Side-chain replacements in a nanobody against a roundworm GSKIP domain protein

The target is a GSKIP domain-containing protein from the roundworm family Ascarididae. Its site is a mostly helical surface, with hydrophobic side chains flanked by charged ones.

Target sequence: MASLSLVEEEAMATVNELPFAVDSIAISDALPRTDELIYINITTCEQKSYCLELTAHGWRVVSTRHDHLDEQPENKELSGRYFETAYQFLDVVSPAYRQRFGNKLIAELYKLSNDKEHSPPSERL

The starting binder, a 123-residue nanobody: QVQLVETGGGLVQAGGSLRLSCAASGSISSINYMGWFRQAPGKEREFVATINRSGGDAYYADSVKGRFTISRDNGKNMVYLQMHSLKPEDTAIYYCAAIEVLYILRLDLKLYWGQGTQVTVSS

Folding the sequences together gives this model.
């Protein structure tokens, strides 16, 4: 049975995982979609909009407007950069994402501290 | 492959200060956070502090808030722990950790550890 491509799997996983930390996220229905190319629209909690291209190269900002491909991007640093994950992109552009994820991370790090563990040399979880 | 090298541990009197450093190398492009844990003899390893590599947001365990400061360099491969007002209870092996976030909703994390550096606070 045919399965989703790696690009499709990552796009769907990201859209399912990020609603807790952004205002909106969805795969674009207005831009082309293939097994190797998906566009994703994000609005951050700061109310900033982005359209990102997802390919095997990673995530790249293609516009600061949903469903757009800018010919002359306003932010050349963002548009010239490939992020390995949408989370790395949000780490850069969204203080609200960093705060929300940081709170979840701290709770998890406390749980890892309190887990029962052997006293192995230096390797942990 | 992620490699972490800690330095700066040692013996210090109560009330004193120490600065720990951690250098990260290898395949670190996926590392979201760096931080410090510590483990005292006979106790479980506990979280101390962490810092977001992109934004520099810092987070602390309650036991060290106001006394410890975590920071990073411009290249984001170095992390520092400045410790002030040290107490005998701070005596522990301090481990640098690199944290890769695999899944945000489940908080699936992969941690990489240094070998540790001893901090001993005498009364």
């Amino acid at each position: 049975m045919a399965s989703l491509s790696l690009v499709e799997e990552e796009a769907m996983a990201t859209v399912n995982e990020l609603p807790f930390a952004v205002d909106s996220i969805a795969i674009s229905d207005a831009l082309p979609r293939t097994d190797e190319l998906i566009y994703i629209n994000i609005t951050t909690c700061e109310q900033k909009s982005y359209c990102l291209e997802l390919t095997a190269h990673g995530w790249r900002v293609v516009s600061t407007r949903h469903d757009h491909l800018d010919e002359q991007p306003e932010n050349k640093e963002l548009s010239g950069r490939y992020f390995e994950t949408a989370y790395q992109f949000l780490d850069v552009v969204s203080p609200a994402y960093r705060q929300r994820f940081g709170n979840k991370l701290i709770a998890e790090l406390y749980k890892l501290s309190n887990d029962k563990e052997h006293s192995p040399p230096s390797e942990r979880l | 492959q992620v490699q972490l090298v800690e330095t700066g541990g040692g013996l210090v009197q109560a009330g004193g200060s120490l600065r720990l450093s951690c250098a990260a190398s290898g395949s670190i492009s996926s590392i979201n956070y760096m931080g410090w844990f510590r483990q005292a003899p006979g106790k479980e390893r506990e979280f101390v502090a962490t810092i977001n590599r992109s934004g520099g947001d810092a987070y602390y365990a309650d036991s060290v808030k106001g006394r410890f400061t975590i920071s990073r360099d411009n290249g984001k491969n170095m992390v520092y722990l400045q410790m002030h007002s040290l107490k005998p209870e701070d005596t522990a092996i301090y481990y640098c950790a690199a944290i890769e976030v695999l899944y945000i909703l489940r908080l699936d994390l992969k941690l990489y550890w240094g070998q540790g550096t001893q901090v001993t606070v005498s009364s």

Numbering is sequential along each chain, with no antibody scheme. Both chains have an L105 and an L109, so watch which is meant. All structures and binding effects here, however plausible, are computed and have not been measured. Each step is built on and compared with the reference, meaning the best design so far.

Step 1 makes two replacements in the binder's CDR2, N52F and S54R, and the predicted outcome is a decline in binding. In the reference, N52 hydrogen-bonds to target D91 and S54 rests against it. The variant cannot be placed reliably, so its contacts are unknown. Losing the hydrogen bond or bringing arginine near target R98 could each contribute.

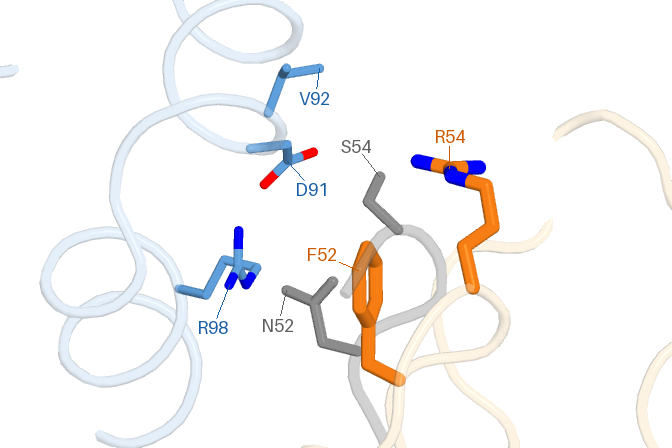
N52F and S54R near target D91, V92 and R98, with old side chains in gray, new ones in orange and target residues in blue. In every panel, a dashed line is a polar contact in that particular model; the text follows the consensus of the predictions, so the two can differ.

In step 2, predicted binding after L109R in CDR3 is worse than that of the reference. The binder's leucine lies against target L105 and E108, and the arginine variant has no dependable pose. A nearby glutamate makes arginine look tempting, but it probably fits this partly hydrophobic spot less well.

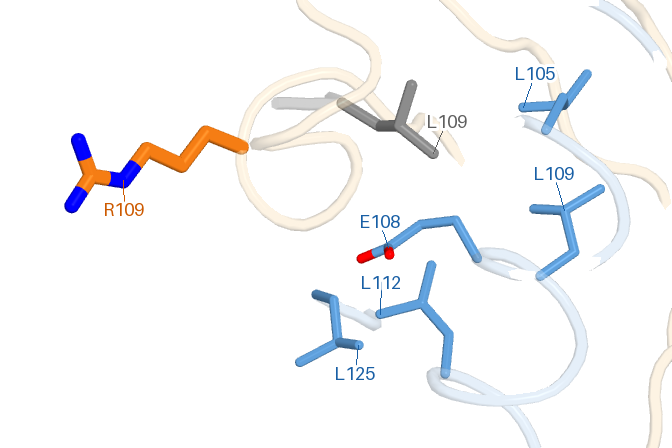
L109R laid onto the earlier design's pose, with target L105, E108, L109 and L112.

If N32E is introduced in CDR1, as in step 3, the predicted verdict is no real change. The asparagine only grazes target Q88 and D91, and the glutamate finds no lasting partner, as you might expect at the rim. A few contacts appear elsewhere, but the reference stays.

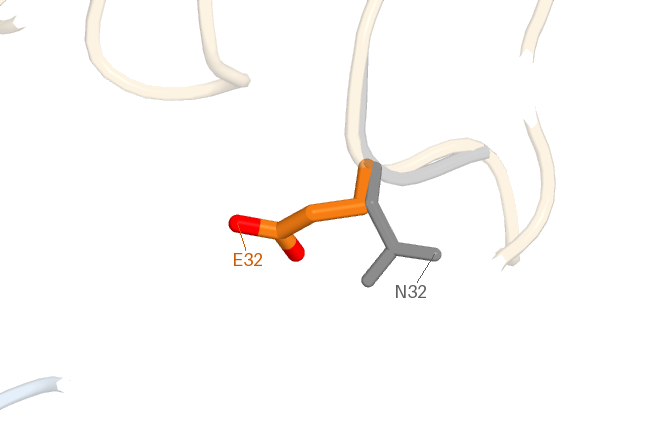
N32E, with the old binder laid onto the new pose and no target residue close enough to draw.

With V101I and I104P in CDR3, in step 4, modelled binding appears unaffected. Binder V101 sits against target F101, while I104 reaches target F20, Y87, Y97 and F101. Afterwards, the new isoleucine only brushes F101 and the proline only brushes Y87. The contacts don't explain why giving up this aromatic patch costs so little. Neither replacement is kept.

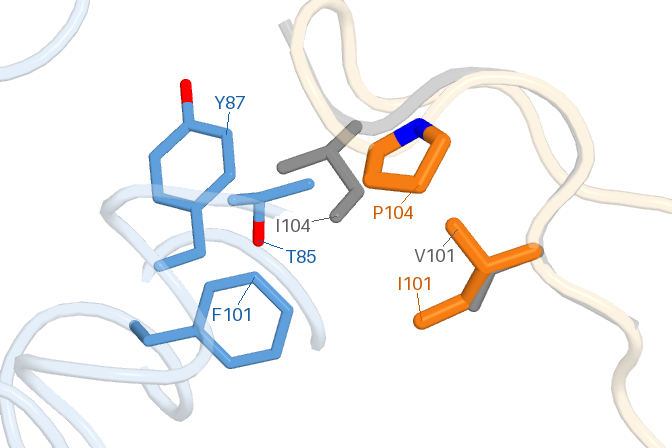
V101I and I104P, with the old binder laid onto the new pose, beside target T85, Y87 and F101.

Step 5, T50D with G55N in CDR2, weakens predicted binding. Binder T50 touches target L109, G55 just skims target R98, and the variant yields no trustworthy pose. Burying an aspartate against a leucine is the likelier problem, though the two replacements are not separated.

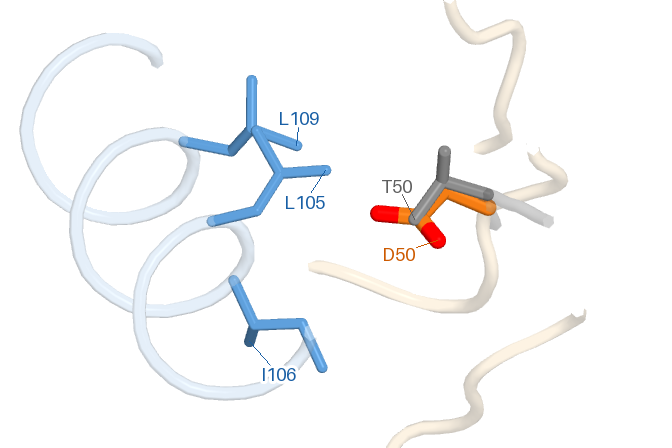
T50D beside target L105, I106 and L109.

Carrying I104V and L109W in CDR3, the binder of step 6 is predicted to bind worse than the reference. Valine has less reach toward the target's aromatic patch, and tryptophan needs much more room against target L105 and E108. The pose is too uncertain to show either effect, but since proline at 104 is tolerated in step 4, I suspect the tryptophan.

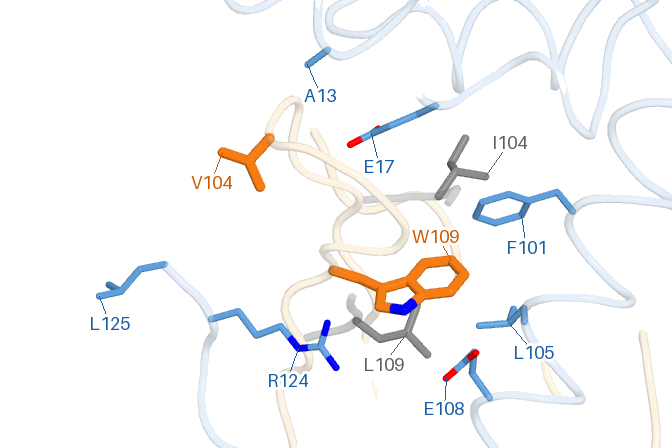
I104V and L109W among target A13, E17, F101, L105 and E108.

Step 7 brings G55F in CDR2 and R106P in CDR3, and the predicted outcome is an improvement. Where glycine hardly reaches target R98, phenylalanine covers D91, V92 and R98. Position 106 has no persistent target contact before or after, although proline could stiffen the loop. Either replacement may be responsible. Binder E44 and L111 lose their contacts with target N114 and L112, respectively. This variant becomes the reference.

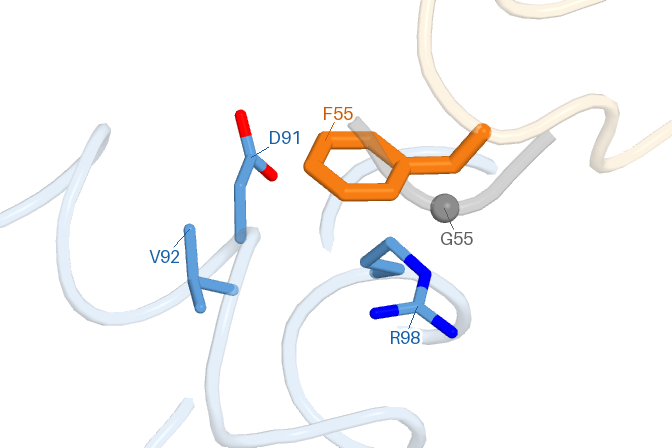
G55F beside target D91, V92 and R98.

In step 8, predicted binding after D57S in CDR2 and L109A in CDR3 falls below that of the reference. Binder D57 gives up its salt bridge with target R98, and the serine hydrogen-bonds to D91 instead. The leucine fits among target L105, E108, L109 and L112, whereas alanine scarcely reaches L112. The pose shifts, separating binder T50 from target L109, and new contacts elsewhere apparently fail to compensate. Both replacements plausibly cost something.

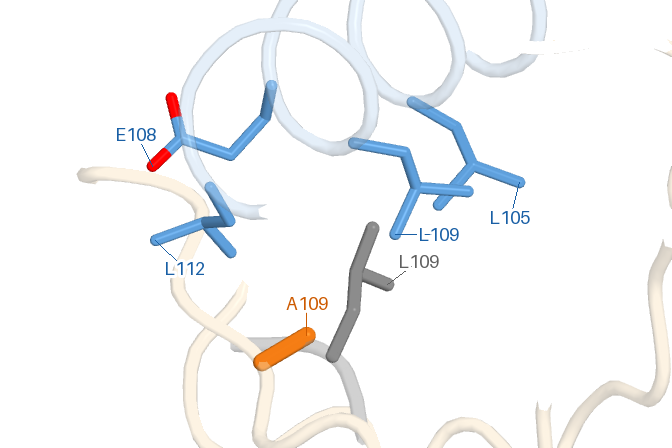
L109A beside target L105, E108, L109 and L112.

If Y33A in CDR1 and Y59N in CDR2 go in, as in step 9, the predicted verdict is severe impairment. Binder Y33 lies on target F101 and L105, while Y59 covers target G102 and I106 and hydrogen-bonds to the backbone of R98. No convincing pose remains. Removing both rings probably strips away much of the central packing, but the loss can't be apportioned.

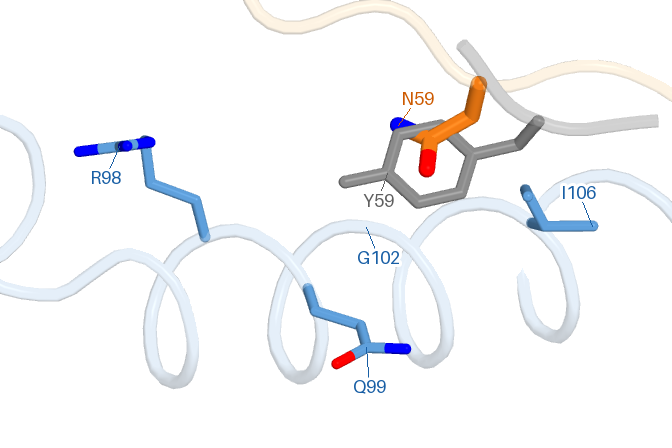
Y59N beside target R98, Q99, G102 and I106.

With L107K in CDR3, in step 10, computed binding appears unaffected. The leucine contacts target F101, K104 and E108, and the lysine retains only E108. Binder I104 and L109 also lose some contact, but P106 moves against target F101, K104 and L105, which may make up the difference. The reference is unchanged.

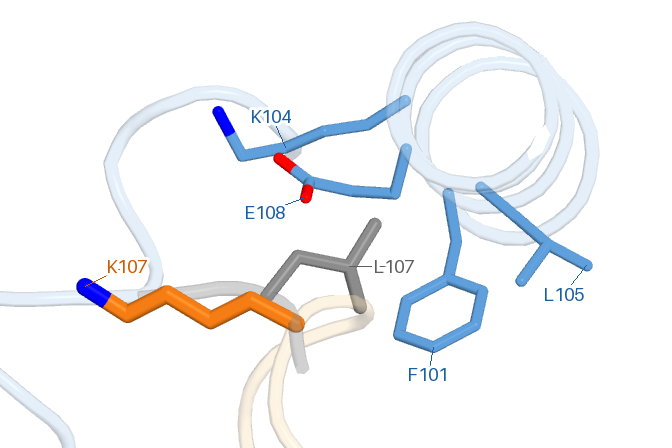
L107K beside target F101, K104, L105 and E108.

Step 11, F55A in CDR2 with L107I in CDR3, leaves predicted binding about as it is. Alanine keeps target R98 but loses D91 and V92, while isoleucine holds the leucine's partners and adds target L105. New hydrogen bonds link binder S29 to target E84 and Q88, and binder N52 to D91, while some CDR3 contacts fade. The effects may cancel, or F55 may matter less than it looks. Neither replacement is carried forward.

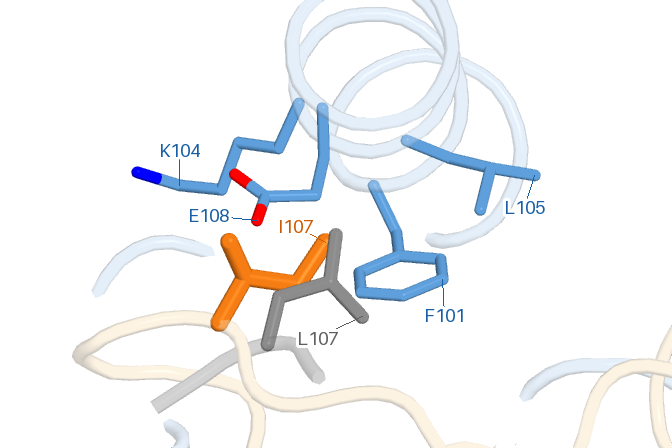
L107I beside target F101, K104, L105 and E108.

Carrying Y59F in CDR2, the binder of step 12 is predicted to bind better than the reference. Removing the hydroxyl ends the hydrogen bond to the backbone of target R98, yet the ring stays on G102 and I106 and adds Q99. Binder L111 also regains target L112. Perhaps the ring settles more snugly without a hydroxyl to satisfy. This is the new reference.

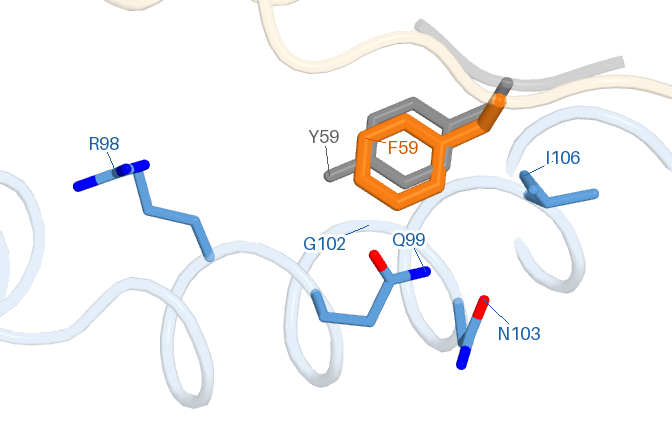
Y59F beside target R98, Q99, G102, N103 and I106.

Step 13 introduces N52Y and F59Q in CDR2, and the predicted outcome is a decline. Binder N52 only grazes target R98 in this reference, whereas tyrosine lies against D91 and R98 and hydrogen-bonds to D91. Glutamine at 59 keeps target G102 and I106 but loses Q99. The missing ring may outweigh the gains at 52.

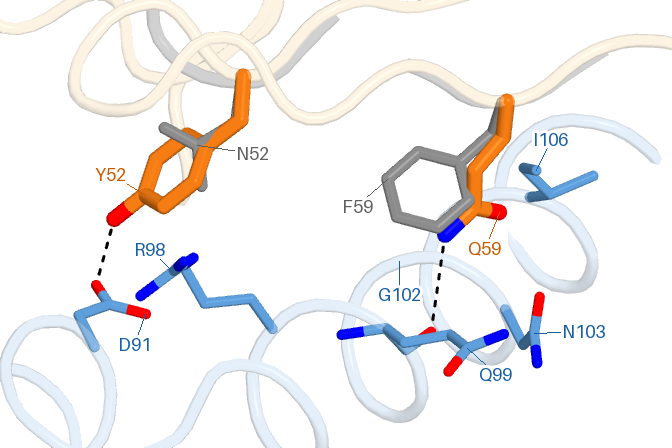
N52Y and F59Q among target D91, R98, Q99, G102 and I106.

In step 14, predicted binding after F59L alone is far worse than that of the reference. Leucine still touches target G102 and I106 and loses only Q99, which hardly explains so large a drop. Glycine leaves a flat, open patch on a helix, and I infer that an aromatic face covers it better than a branched or polar side chain.

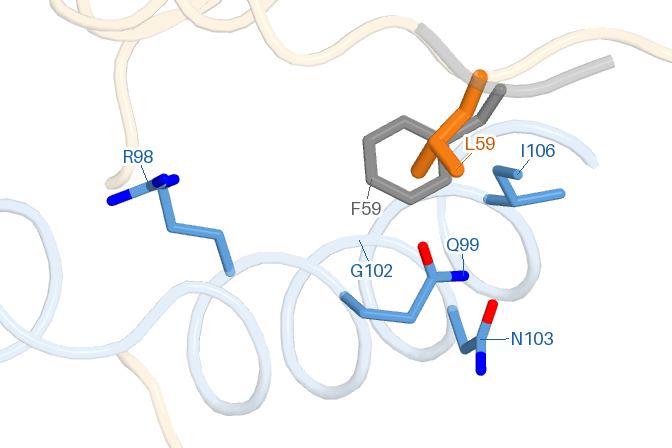
F59L beside target R98, Q99, G102, N103 and I106.

If N52F and R53L are introduced in CDR2, as in step 15, the predicted verdict is improvement. Phenylalanine turns the asparagine's glancing contact into packing against target D91 and R98, while position 53 makes no stable target contact either way. Binder L107 gains target L105, and binder L111 loses target L112. The ring may be responsible, but removing a positive charge could also help. N52F fares differently in step 1, so its partner replacement or background seems to matter. This variant takes over as the reference.

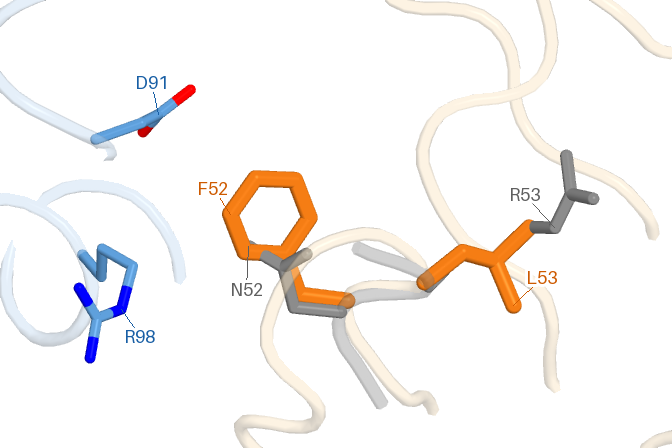
N52F and R53L near target D91 and R98.

With Y33M in CDR1 and I99V in CDR3, in step 16, modelled binding appears greatly diminished. Methionine keeps target L105 and adds L109 but loses F101, while valine, like isoleucine, touches target L109. Binder F52 leaves target D91 and R98 for F101, G102 and L105, as though filling the tyrosine's vacancy, and binder F47 loses target L109.

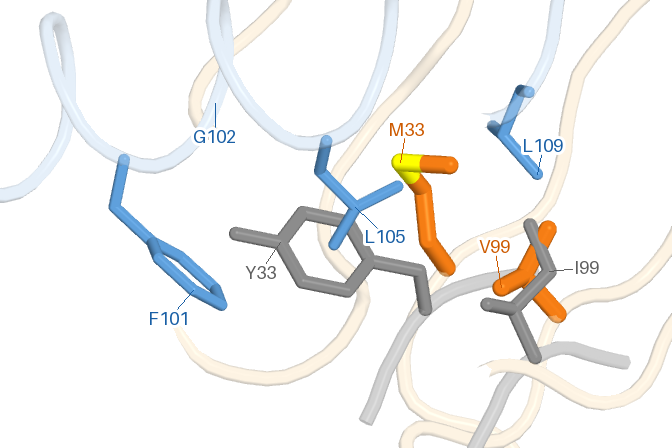
Y33M and I99V among target F101, G102, L105 and L109.

Step 17, I99V alone, leaves predicted binding much as it is. Valine maintains the contact with target L109, and binder L111 picks up target L112. That points to Y33M as the main cause of the loss in step 16. The reference stays.

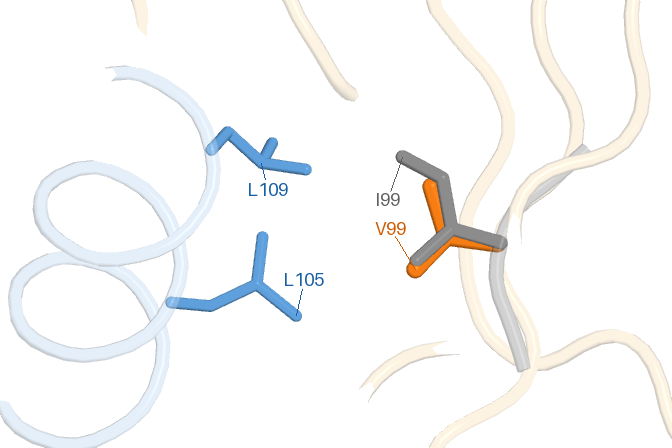
I99V beside target L105 and L109.

The best design overall comes from step 15. It carries N52F, R53L, G55F, Y59F and R106P, and its predicted binding is far better than that of the start, with a confidently modelled interface.

Final sequence: QVQLVETGGGLVQAGGSLRLSCAASGSISSINYMGWFRQAPGKEREFVATIFLSFGDAFYADSVKGRFTISRDNGKNMVYLQMHSLKPEDTAIYYCAAIEVLYILPLDLKLYWGQGTQVTVSS

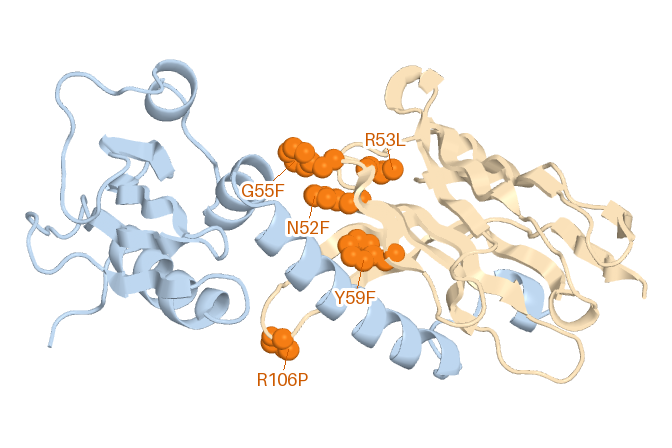
The whole final complex, with the target in pale blue, the binder in pale orange and side chains that differ from the start as orange spheres.

For this target, the predictions favor hydrophobic coverage of the helix bearing F101, G102, L105, I106 and L109. The clearest preferences are for aromatic rings in the binder: tyrosine at 33 against target F101 and L105, and phenylalanine at 59 over target G102. Leucine suits binder position 109, where every variant tried is predicted to be weaker, although only arginine is tested alone. Binder F37, F47 and T50 surround target L109, along with position 99, which accepts isoleucine or valine.

Around target D91 and R98, the predictions favor F52 and F55 with the D57 salt bridge retained, though none of these is tested in isolation. Binder positions 32, 101, 104 and 107 look more forgiving. The changes to avoid are removing the ring at 33 or 59, putting arginine at 109 and, less certainly, changing the size of 109 or putting aspartate at 50.